Student: What is the target?

Tutor: It is a ribosomal subunit interface protein, or possibly one domain of it, from the Parcubacteria group. The site is mostly helical, with exposed hydrophobic side chains among charged ones. All structures and binding effects here come from computation, not from experiments.

Student: The target sequence is: MKIDIFAKNLELTNPIGVFIDNKIGGLAKLFRSDEIIKVKVEIARTTKHHRNGDVYHAEGNLNIDGKLVRAEADDSDIRIAITKVKDALQVEIKKFKEKKKDRARQSKE

The starting binder, a nanobody, is: QVQLQESGGGLVQAGGSLRLSCAVSGIIVSIADMYWYRQAPGKQRELVAIIDSFGETSYADSAKGRFTISRDNTKNTVYLQMDNLKPEDTAVYYCNAELAQDQYWGQGTQVTVSS

Folding the sequences together gives this model.
């Protein structure tokens, strides 16, 4: 699995990069080794929340055989936002795999 | 072989405190990302707290100011101190470890907060 990380309006520190690689990279376990999976992760600090502290945005875009699986989350803590994205991507990947399984079963005629 | 064993749950009155423990074997907690999740009946599992491999702590909004995640590297154990408990905190609490992109889960411990 190849993970491209993009940061907007915040520093991509080594601890945050390692956290993303571990957390998002773990989704590779849901796929066969012969599947080519590309993931784009964007993290950003929003510009409008200085009084209540920063709000962070995380987004994941996973391409499976030309199909996009996407999730996003906001939180006042970037690691919480990233974790919410991973959890949502996992749900969407499971839905995608169940739909693929159902179509394969229904194609028997 | 990796095992996570939660303990310290139980019944407590609102406003009370509990400390959950997650005893870990098979991996070293100080180099893993460690998590607490919870799941109330009929609800989706939700993230509560994180202590990452660099020792940085993070909390969901529902836990901020009331819950504290920590670890004891000599006992290879992670804790969740829960103070000022509310009935809304009633759930099964799960310990989760992530190392080298592998995930490991405990069996959970029930926390019940009575009004």
């Amino acid at each position: 699995m190849k993970i491209d990380i993009f940061a907007k309006n915040l520093e991509l520190t080594n601890p945050i990069g390692v956290f993303i690689d571990n957390k998002i990279g773990g989704l590779a376990k849901l796929f066969r080794s012969d599947e080519i999976i590309k993931v784009k992760v964007e993290i950003a600090r929003t510009t409008k929340h200085h009084r209540n502290g920063d709000v962070y945005h995380a987004e994941g875009n996973l391409n499976i055989d030309g199909k996009l699986v996407r999730a996003e989350a906001d939180d006042s803590d970037i690691r919480i936002a990233i974790t919410k994205v991973k959890d949502a991507l996992q749900v969407e990947i499971k839905k995608f795999k169940e739909k693929k399984k159902d179509r394969a079963r229904q194609s028997k005629e | 072989q990796v095992q996570l064993q939660e303990s310290g749950g139980g019944l407590v009155q609102a406003g009370g405190s509990l400390r959950l423990s997650c005893a870990v074997s098979g991996i070293i907690v100080s180099i893993a990302d460690m998590y607490w999740y919870r799941q109330a009946p009929g609800k989706q599992r939700e993230l509560v707290a994180i202590i990452d491999s660099f020792g940085e702590t993070s909390y969901a909004d529902s836990a901020k100011g009331r819950f504290t995640i920590s670890r004891d590297n000599t006992k290879n154990t992670v804790y969740l101190q829960m103070d000022n408990l509310k009935p809304e905190d009633t759930a099964v609490y799960y310990c989760n470890a992530e190392l080298a992109q592998d995930q490991y889960w405990g069996q959970g411990t029930q926390v019940t907060v009575s009004s």

Numbering runs sequentially along each chain, without an antibody scheme. How do the two meet?

Tutor: The binder's CDR2 loop and nearby framework cover target Phe19, Arg79 and Ile80, while CDR3 reaches target Lys23 and Lys29. This design is our first baseline, and each step mutates the baseline of the moment.

Student: What happens with S58N in CDR2 and D102E in CDR3?

Tutor: Predicted binding is reduced. In the baseline, Ser58 hydrogen-bonds to target Asp77 and touches Ile80, while Asp102 forms a salt bridge with target Lys29. Both replacements are longer and might fit less well, but the variant has no reliable pose to check.

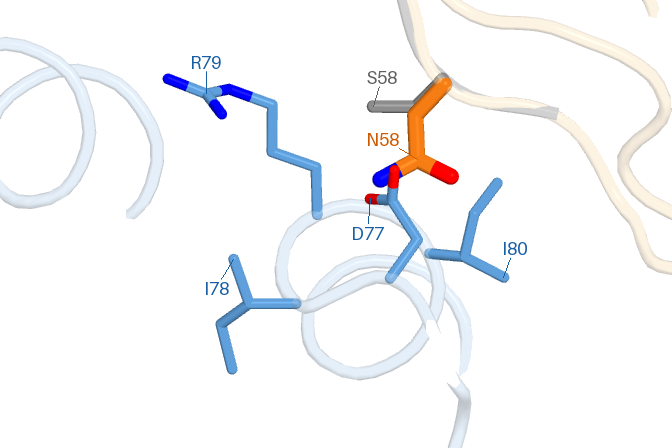
S58N overlaid on the baseline pose near target Asp77 and Ile80, with the old side chain gray, the new one orange and target residues blue. Each close-up shows one of several predicted models, with close polar atoms joined by dashes; the description keeps to bonds found in a majority of the models.

Student: And S58H with Q101T in CDR3?

Tutor: This also reduces predicted binding. Gln101 hydrogen-bonds to the backbone of target Asp21, which a shorter threonine may not reach, and histidine is much bulkier than serine. The variant's placement is uncertain, so these are guesses.

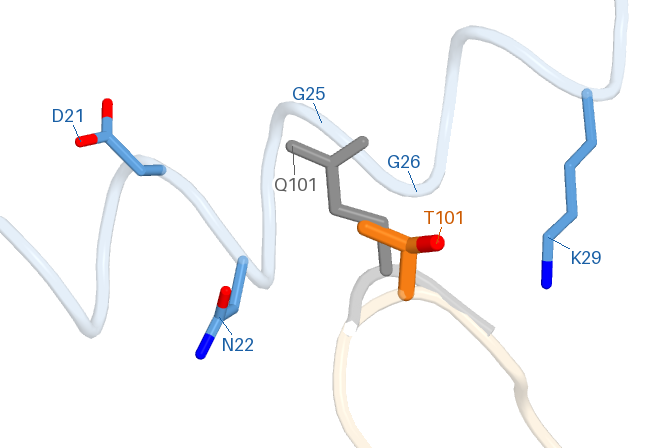
Q101T beside target Asp21, Asn22 and Gly26.

Student: What about S58M and Y59I?

Tutor: Predicted binding is improved, and this becomes the baseline. Met58 gives up the hydrogen bond to target Asp77 and lies against Arg79 and Ile80, where a flexible, nonpolar chain plausibly fits well. Position 59 only grazes the target, before and after. Binder Asp33 and Glu56 gain salt bridges to target Lys23 and Arg79 respectively, though Asp33 and Tyr35 leave target Phe19.

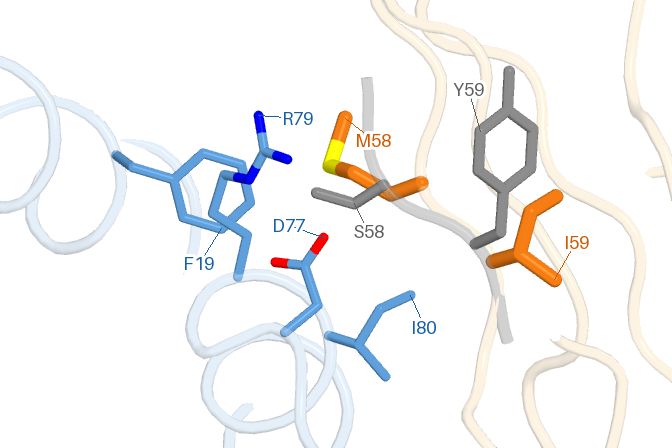
S58M and Y59I near target Phe19, Arg79 and Ile80.

Student: Suppose we make M58S, with A100G in CDR3?

Tutor: Predicted binding is greatly reduced. Ser58 regains its hydrogen bond to target Asp77 but loses methionine's contact with Arg79, and binder Glu56 loses its salt bridge. Position 100 stays marginal, although glycine may loosen the loop.

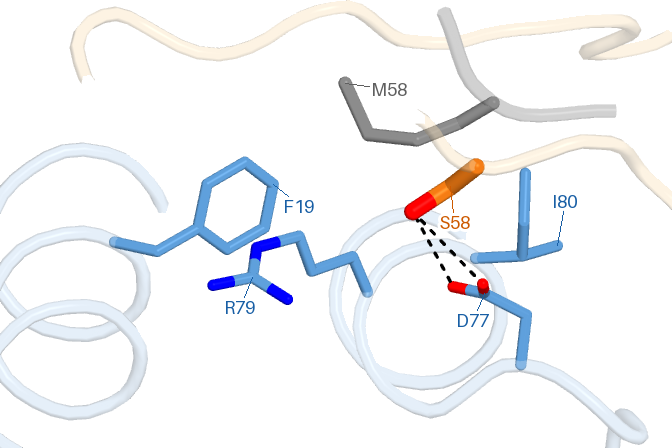
M58S beside target Asp77, Arg79 and Ile80.

Student: How do M58Y and A100L fare?

Tutor: They sharply reduce predicted binding, and no trustworthy pose emerges. A rigid ring may not settle against target Arg79 and Ile80 as methionine does. Leucine also adds bulk where alanine only skims target Lys29.

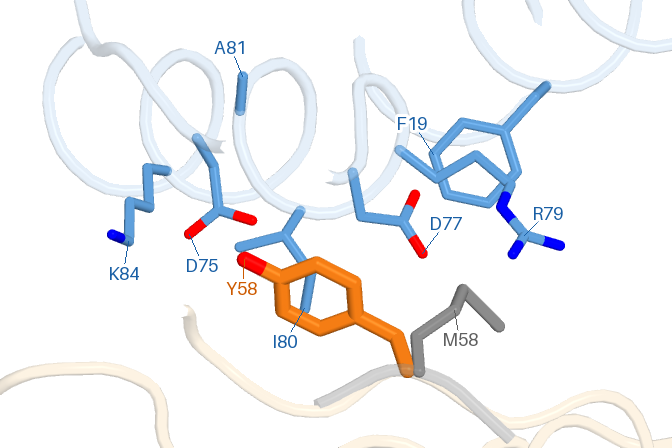
M58Y overlaid on the baseline pose near target Arg79 and Ile80.

Student: And M58S with Q101F?

Tutor: Predicted binding is reduced. Phe101 spreads over target Asn22, Gly25, Gly26 and Lys29, where glutamine rests only on Gly26. However, Ser58 again lacks the Arg79 contact, and binder Asp33 and Glu56 lose their salt bridges. The wider contact in CDR3 apparently does not compensate.

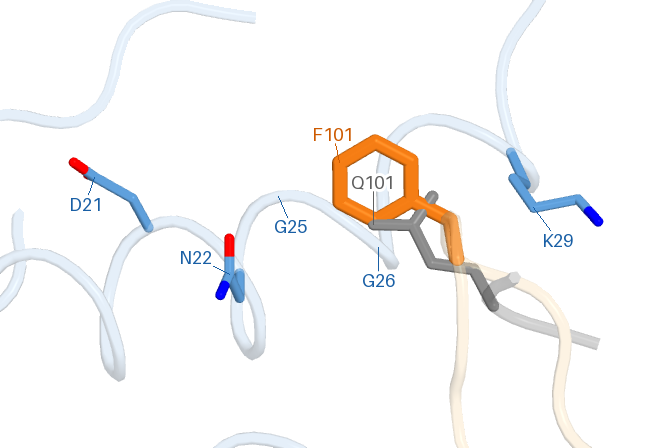
Q101F against target Asn22, Gly25, Gly26 and Lys29.

Student: What do E98Y and Q103D do in CDR3?

Tutor: Predicted binding is much reduced, with no dependable pose. Tyrosine cannot replace the salt bridge from Glu98 to target Lys23, a likely cost. Gln103 merely brushes target Lys86, but its mutation may contribute too.

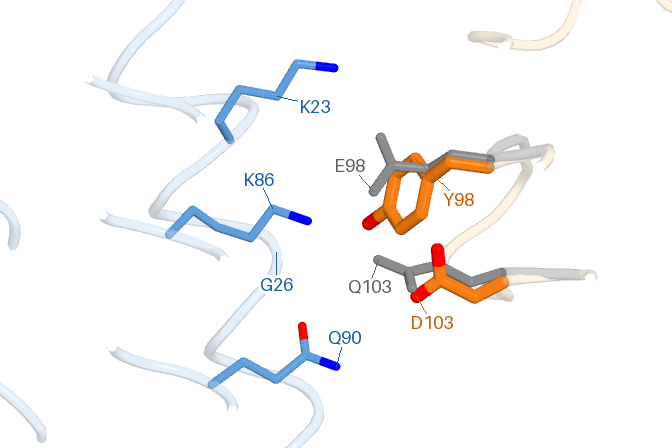
E98Y and Q103D overlaid on the baseline pose near target Lys23 and Lys86.

Student: How about I50T in CDR2 with Q103N?

Tutor: The pair greatly reduces predicted binding. Ile50 sits against target Ile80 and Thr83, and a smaller, more polar threonine would probably cover them less well. Asn103 shortens a peripheral side chain. Neither can be placed with confidence.

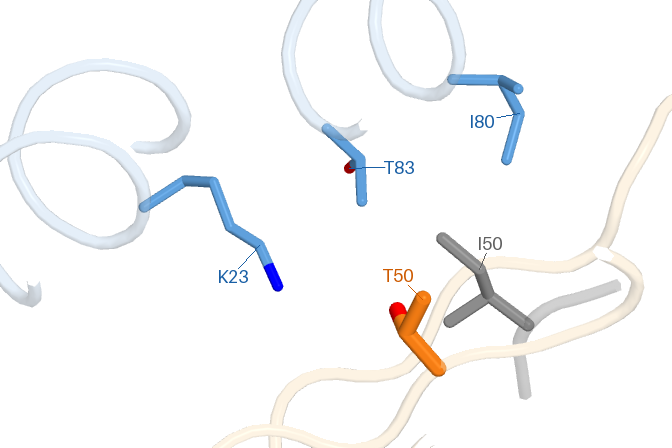
I50T near target Ile80 and Thr83.

Student: And E56N in CDR2 with A100V?

Tutor: Predicted binding is reduced. Neutral Asn56 loses the salt bridge to target Arg79, and Val100 makes no lasting contact in return. The missing charge pair is the simplest inference.

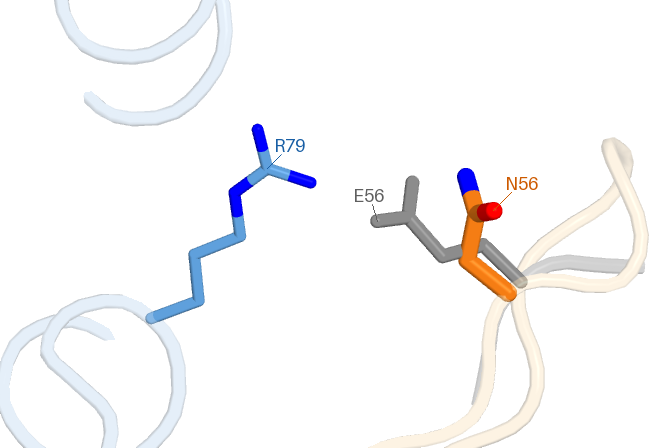
E56N near target Arg79.

Student: What if I50T comes with D102A?

Tutor: Again, predicted binding is strongly reduced and the pose is unresolved. Alanine cannot keep Asp102's salt bridge to target Lys29. Still, threonine at 50 is common to both pairings, which casts suspicion on weakened packing against target Ile80 and Thr83.

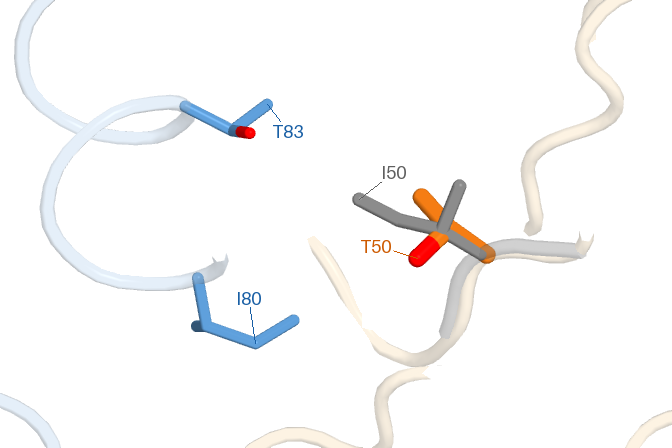
I50T overlaid on the baseline pose beside target Ile80 and Thr83.

Student: What comes of Q101N and D102V?

Tutor: They improve predicted binding, and both join the baseline. Position 101 shifts from target Gly26 to Lys29, while Val102 gives up the salt bridge and has no stable contact. Binder Gln103 gains a hydrogen bond to target Gln90, and framework Leu47 meets target Lys84. Perhaps the loop settles better; the Lys29 bridge seems dispensable here.

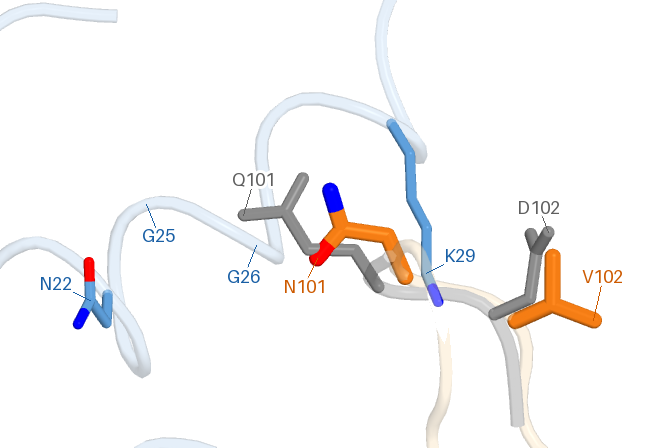
Q101N and D102V near target Gly26 and Lys29.

Student: And E56P with Q103R?

Tutor: Predicted binding is heavily reduced, leaving no credible pose. Proline removes the charge partner of target Arg79 and constrains the backbone. Arginine may disrupt Gln103's hydrogen bond to target Gln90 while bringing positive charge near target lysines.

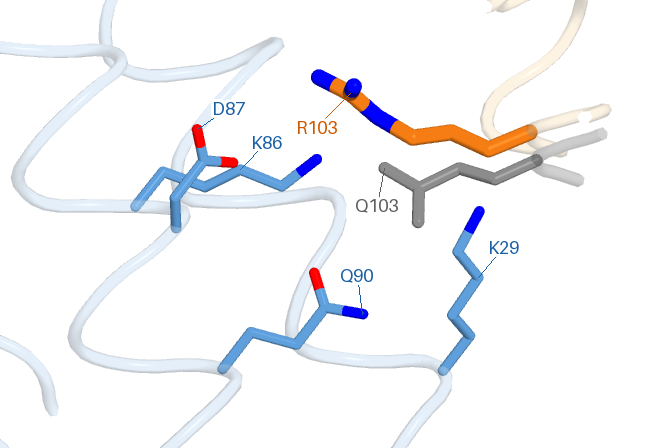
Q103R near target Lys29, Lys86 and Gln90.

Student: What about I50P and I59L?

Tutor: Here too, predicted binding is greatly reduced and the placement uncertain. Leucine is a mild swap at a position hardly touching the target. Proline seems the likelier cause, since it could distort the binder's strand and uncover target Ile80 and Thr83.

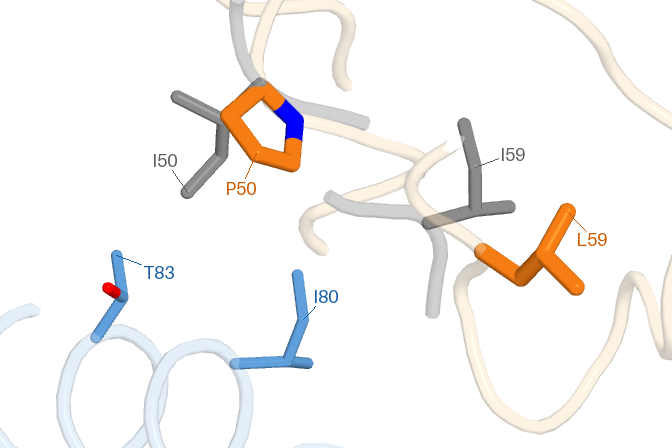
I50P and I59L overlaid on the baseline pose near target Ile80 and Thr83.

Student: How does D33T in CDR1 do with T57Y in CDR2?

Tutor: It reduces predicted binding. Uncharged Thr33 only grazes target Lys23, where aspartate forms a salt bridge. Tyr57, like threonine, scarcely reaches target Arg79, and binder Gln103 loses its hydrogen bond. Either lost interaction could matter.

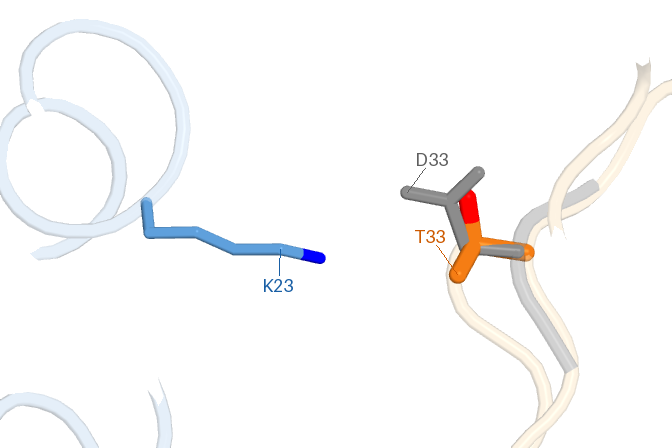
D33T beside target Lys23.

Student: And N101R with Q103E?

Tutor: Predicted binding is much reduced. Arg101 leaves target Lys29 for Asn22 and Gly25, and Glu103 trades the Gln90 hydrogen bond for salt bridges to target Lys29 and Lys86. But the pose shifts, separating binder Asp33 from target Lys23 and binder Ile50 from target Thr83. The new charge pairs may come at the expense of the central fit.

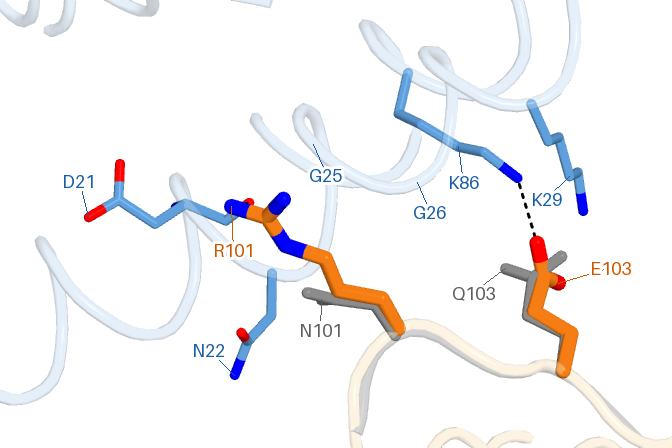
N101R and Q103E near target Asn22, Lys29 and Lys86, with the old binder overlaid on the new pose.

Student: What happens with T57H and M58V?

Tutor: Predicted binding is sharply reduced, without a reliable pose. Thr57 is marginal, but baseline Met58 now spans target Phe19, Arg79 and Ile80. Short, branched valine probably cannot reach as far, suggesting that being hydrophobic is not enough.

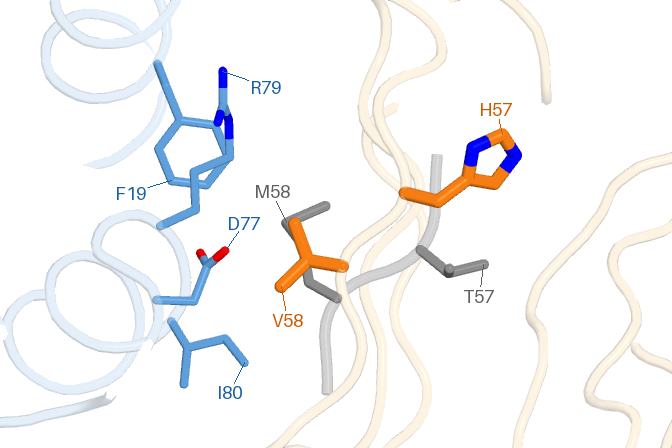
T57H and M58V near target Phe19, Arg79 and Ile80.

Student: And D33Q with V102Y?

Tutor: These greatly reduce predicted binding and leave the pose in doubt. Glutamine, like threonine earlier, lacks the charge to pair with target Lys23. Val102 has no regular target contact, though a large ring there could disturb the loop.

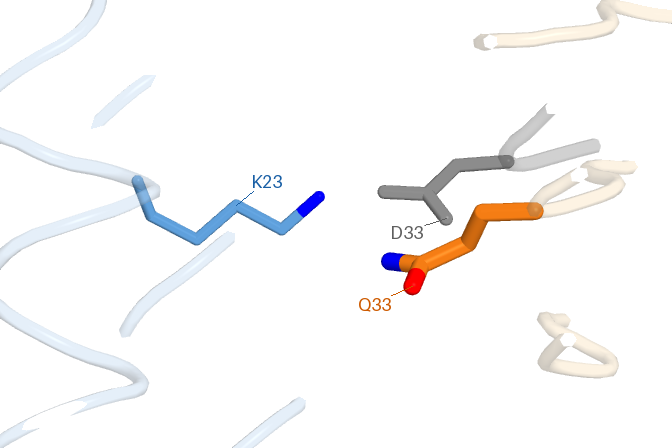
D33Q beside target Lys23.

Student: How about D52L in CDR2 with A100R?

Tutor: Predicted binding is improved, so both enter the baseline. Asp52 has no persistent contact by this stage, whereas Leu52 rests on target Phe19, a natural hydrophobic match. Position 100 stays out of regular contact, so leucine is the likelier contributor, though it is not tested alone. The gain comes despite binder Lys86 approaching the like-charged target Arg51.

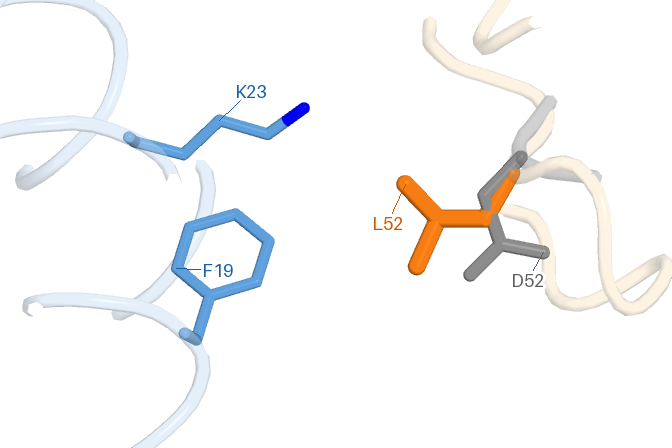
D52L near target Phe19 and Lys23.

Student: And L99K with V102D in CDR3?

Tutor: Predicted binding is strongly reduced. Neither position holds a steady contact before or after, and Asp102 does not recover its bridge to target Lys29. The contacts do not explain this result.

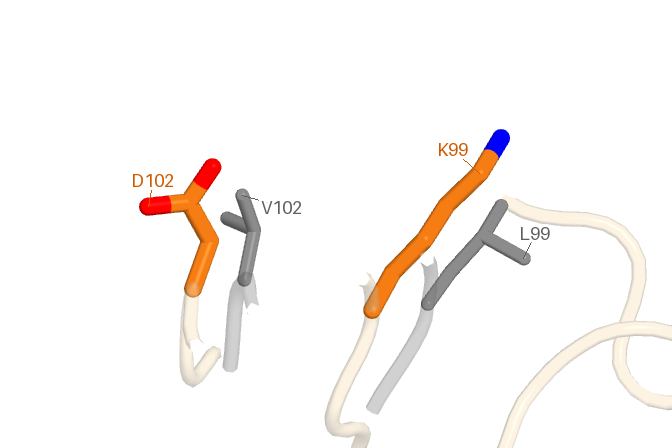
L99K and V102D, with no target residue close enough to be drawn.

Student: Which design comes out best?

Tutor: The one carrying D52L, S58M, Y59I, A100R, Q101N and D102V. Its predicted binding is greatly improved over the start, with moderate confidence in the modelled interface.

Its sequence is: QVQLQESGGGLVQAGGSLRLSCAVSGIIVSIADMYWYRQAPGKQRELVAIILSFGETMIADSAKGRFTISRDNTKNTVYLQMDNLKPEDTAVYYCNAELRNVQYWGQGTQVTVSS

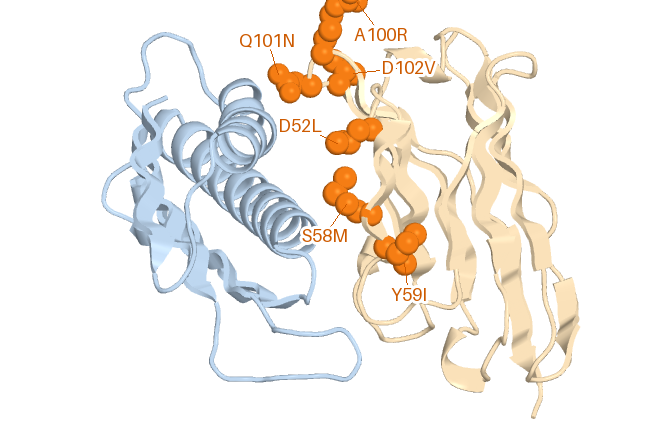
The whole final complex, with the target pale blue, the binder pale orange and side chains that differ from the start as orange spheres.

Student: So what does this target want from a binder?

Tutor: The predictions favor nonpolar cover over target Phe19, Ile80 and Thr83, supplied by binder Leu47, Ile50, Leu52 and a long, flexible Met58. Around that, they favor acidic side chains at 33 and 98 for target Lys23, and at 56 for target Arg79. Neutral amides suit 101 and 103, with Gln103 hydrogen-bonding to target Gln90. Framework Tyr37 and Asp61, never varied, add hydrogen bonds to target Asp87 and Ser76 respectively.

Since the mutations come in pairs, individual roles remain inferences. The predictions argue against threonine or proline at 50, short or aromatic residues at 58, removing the acids facing Lys23 and Arg79, and adding peripheral salt bridges that displace the central packing.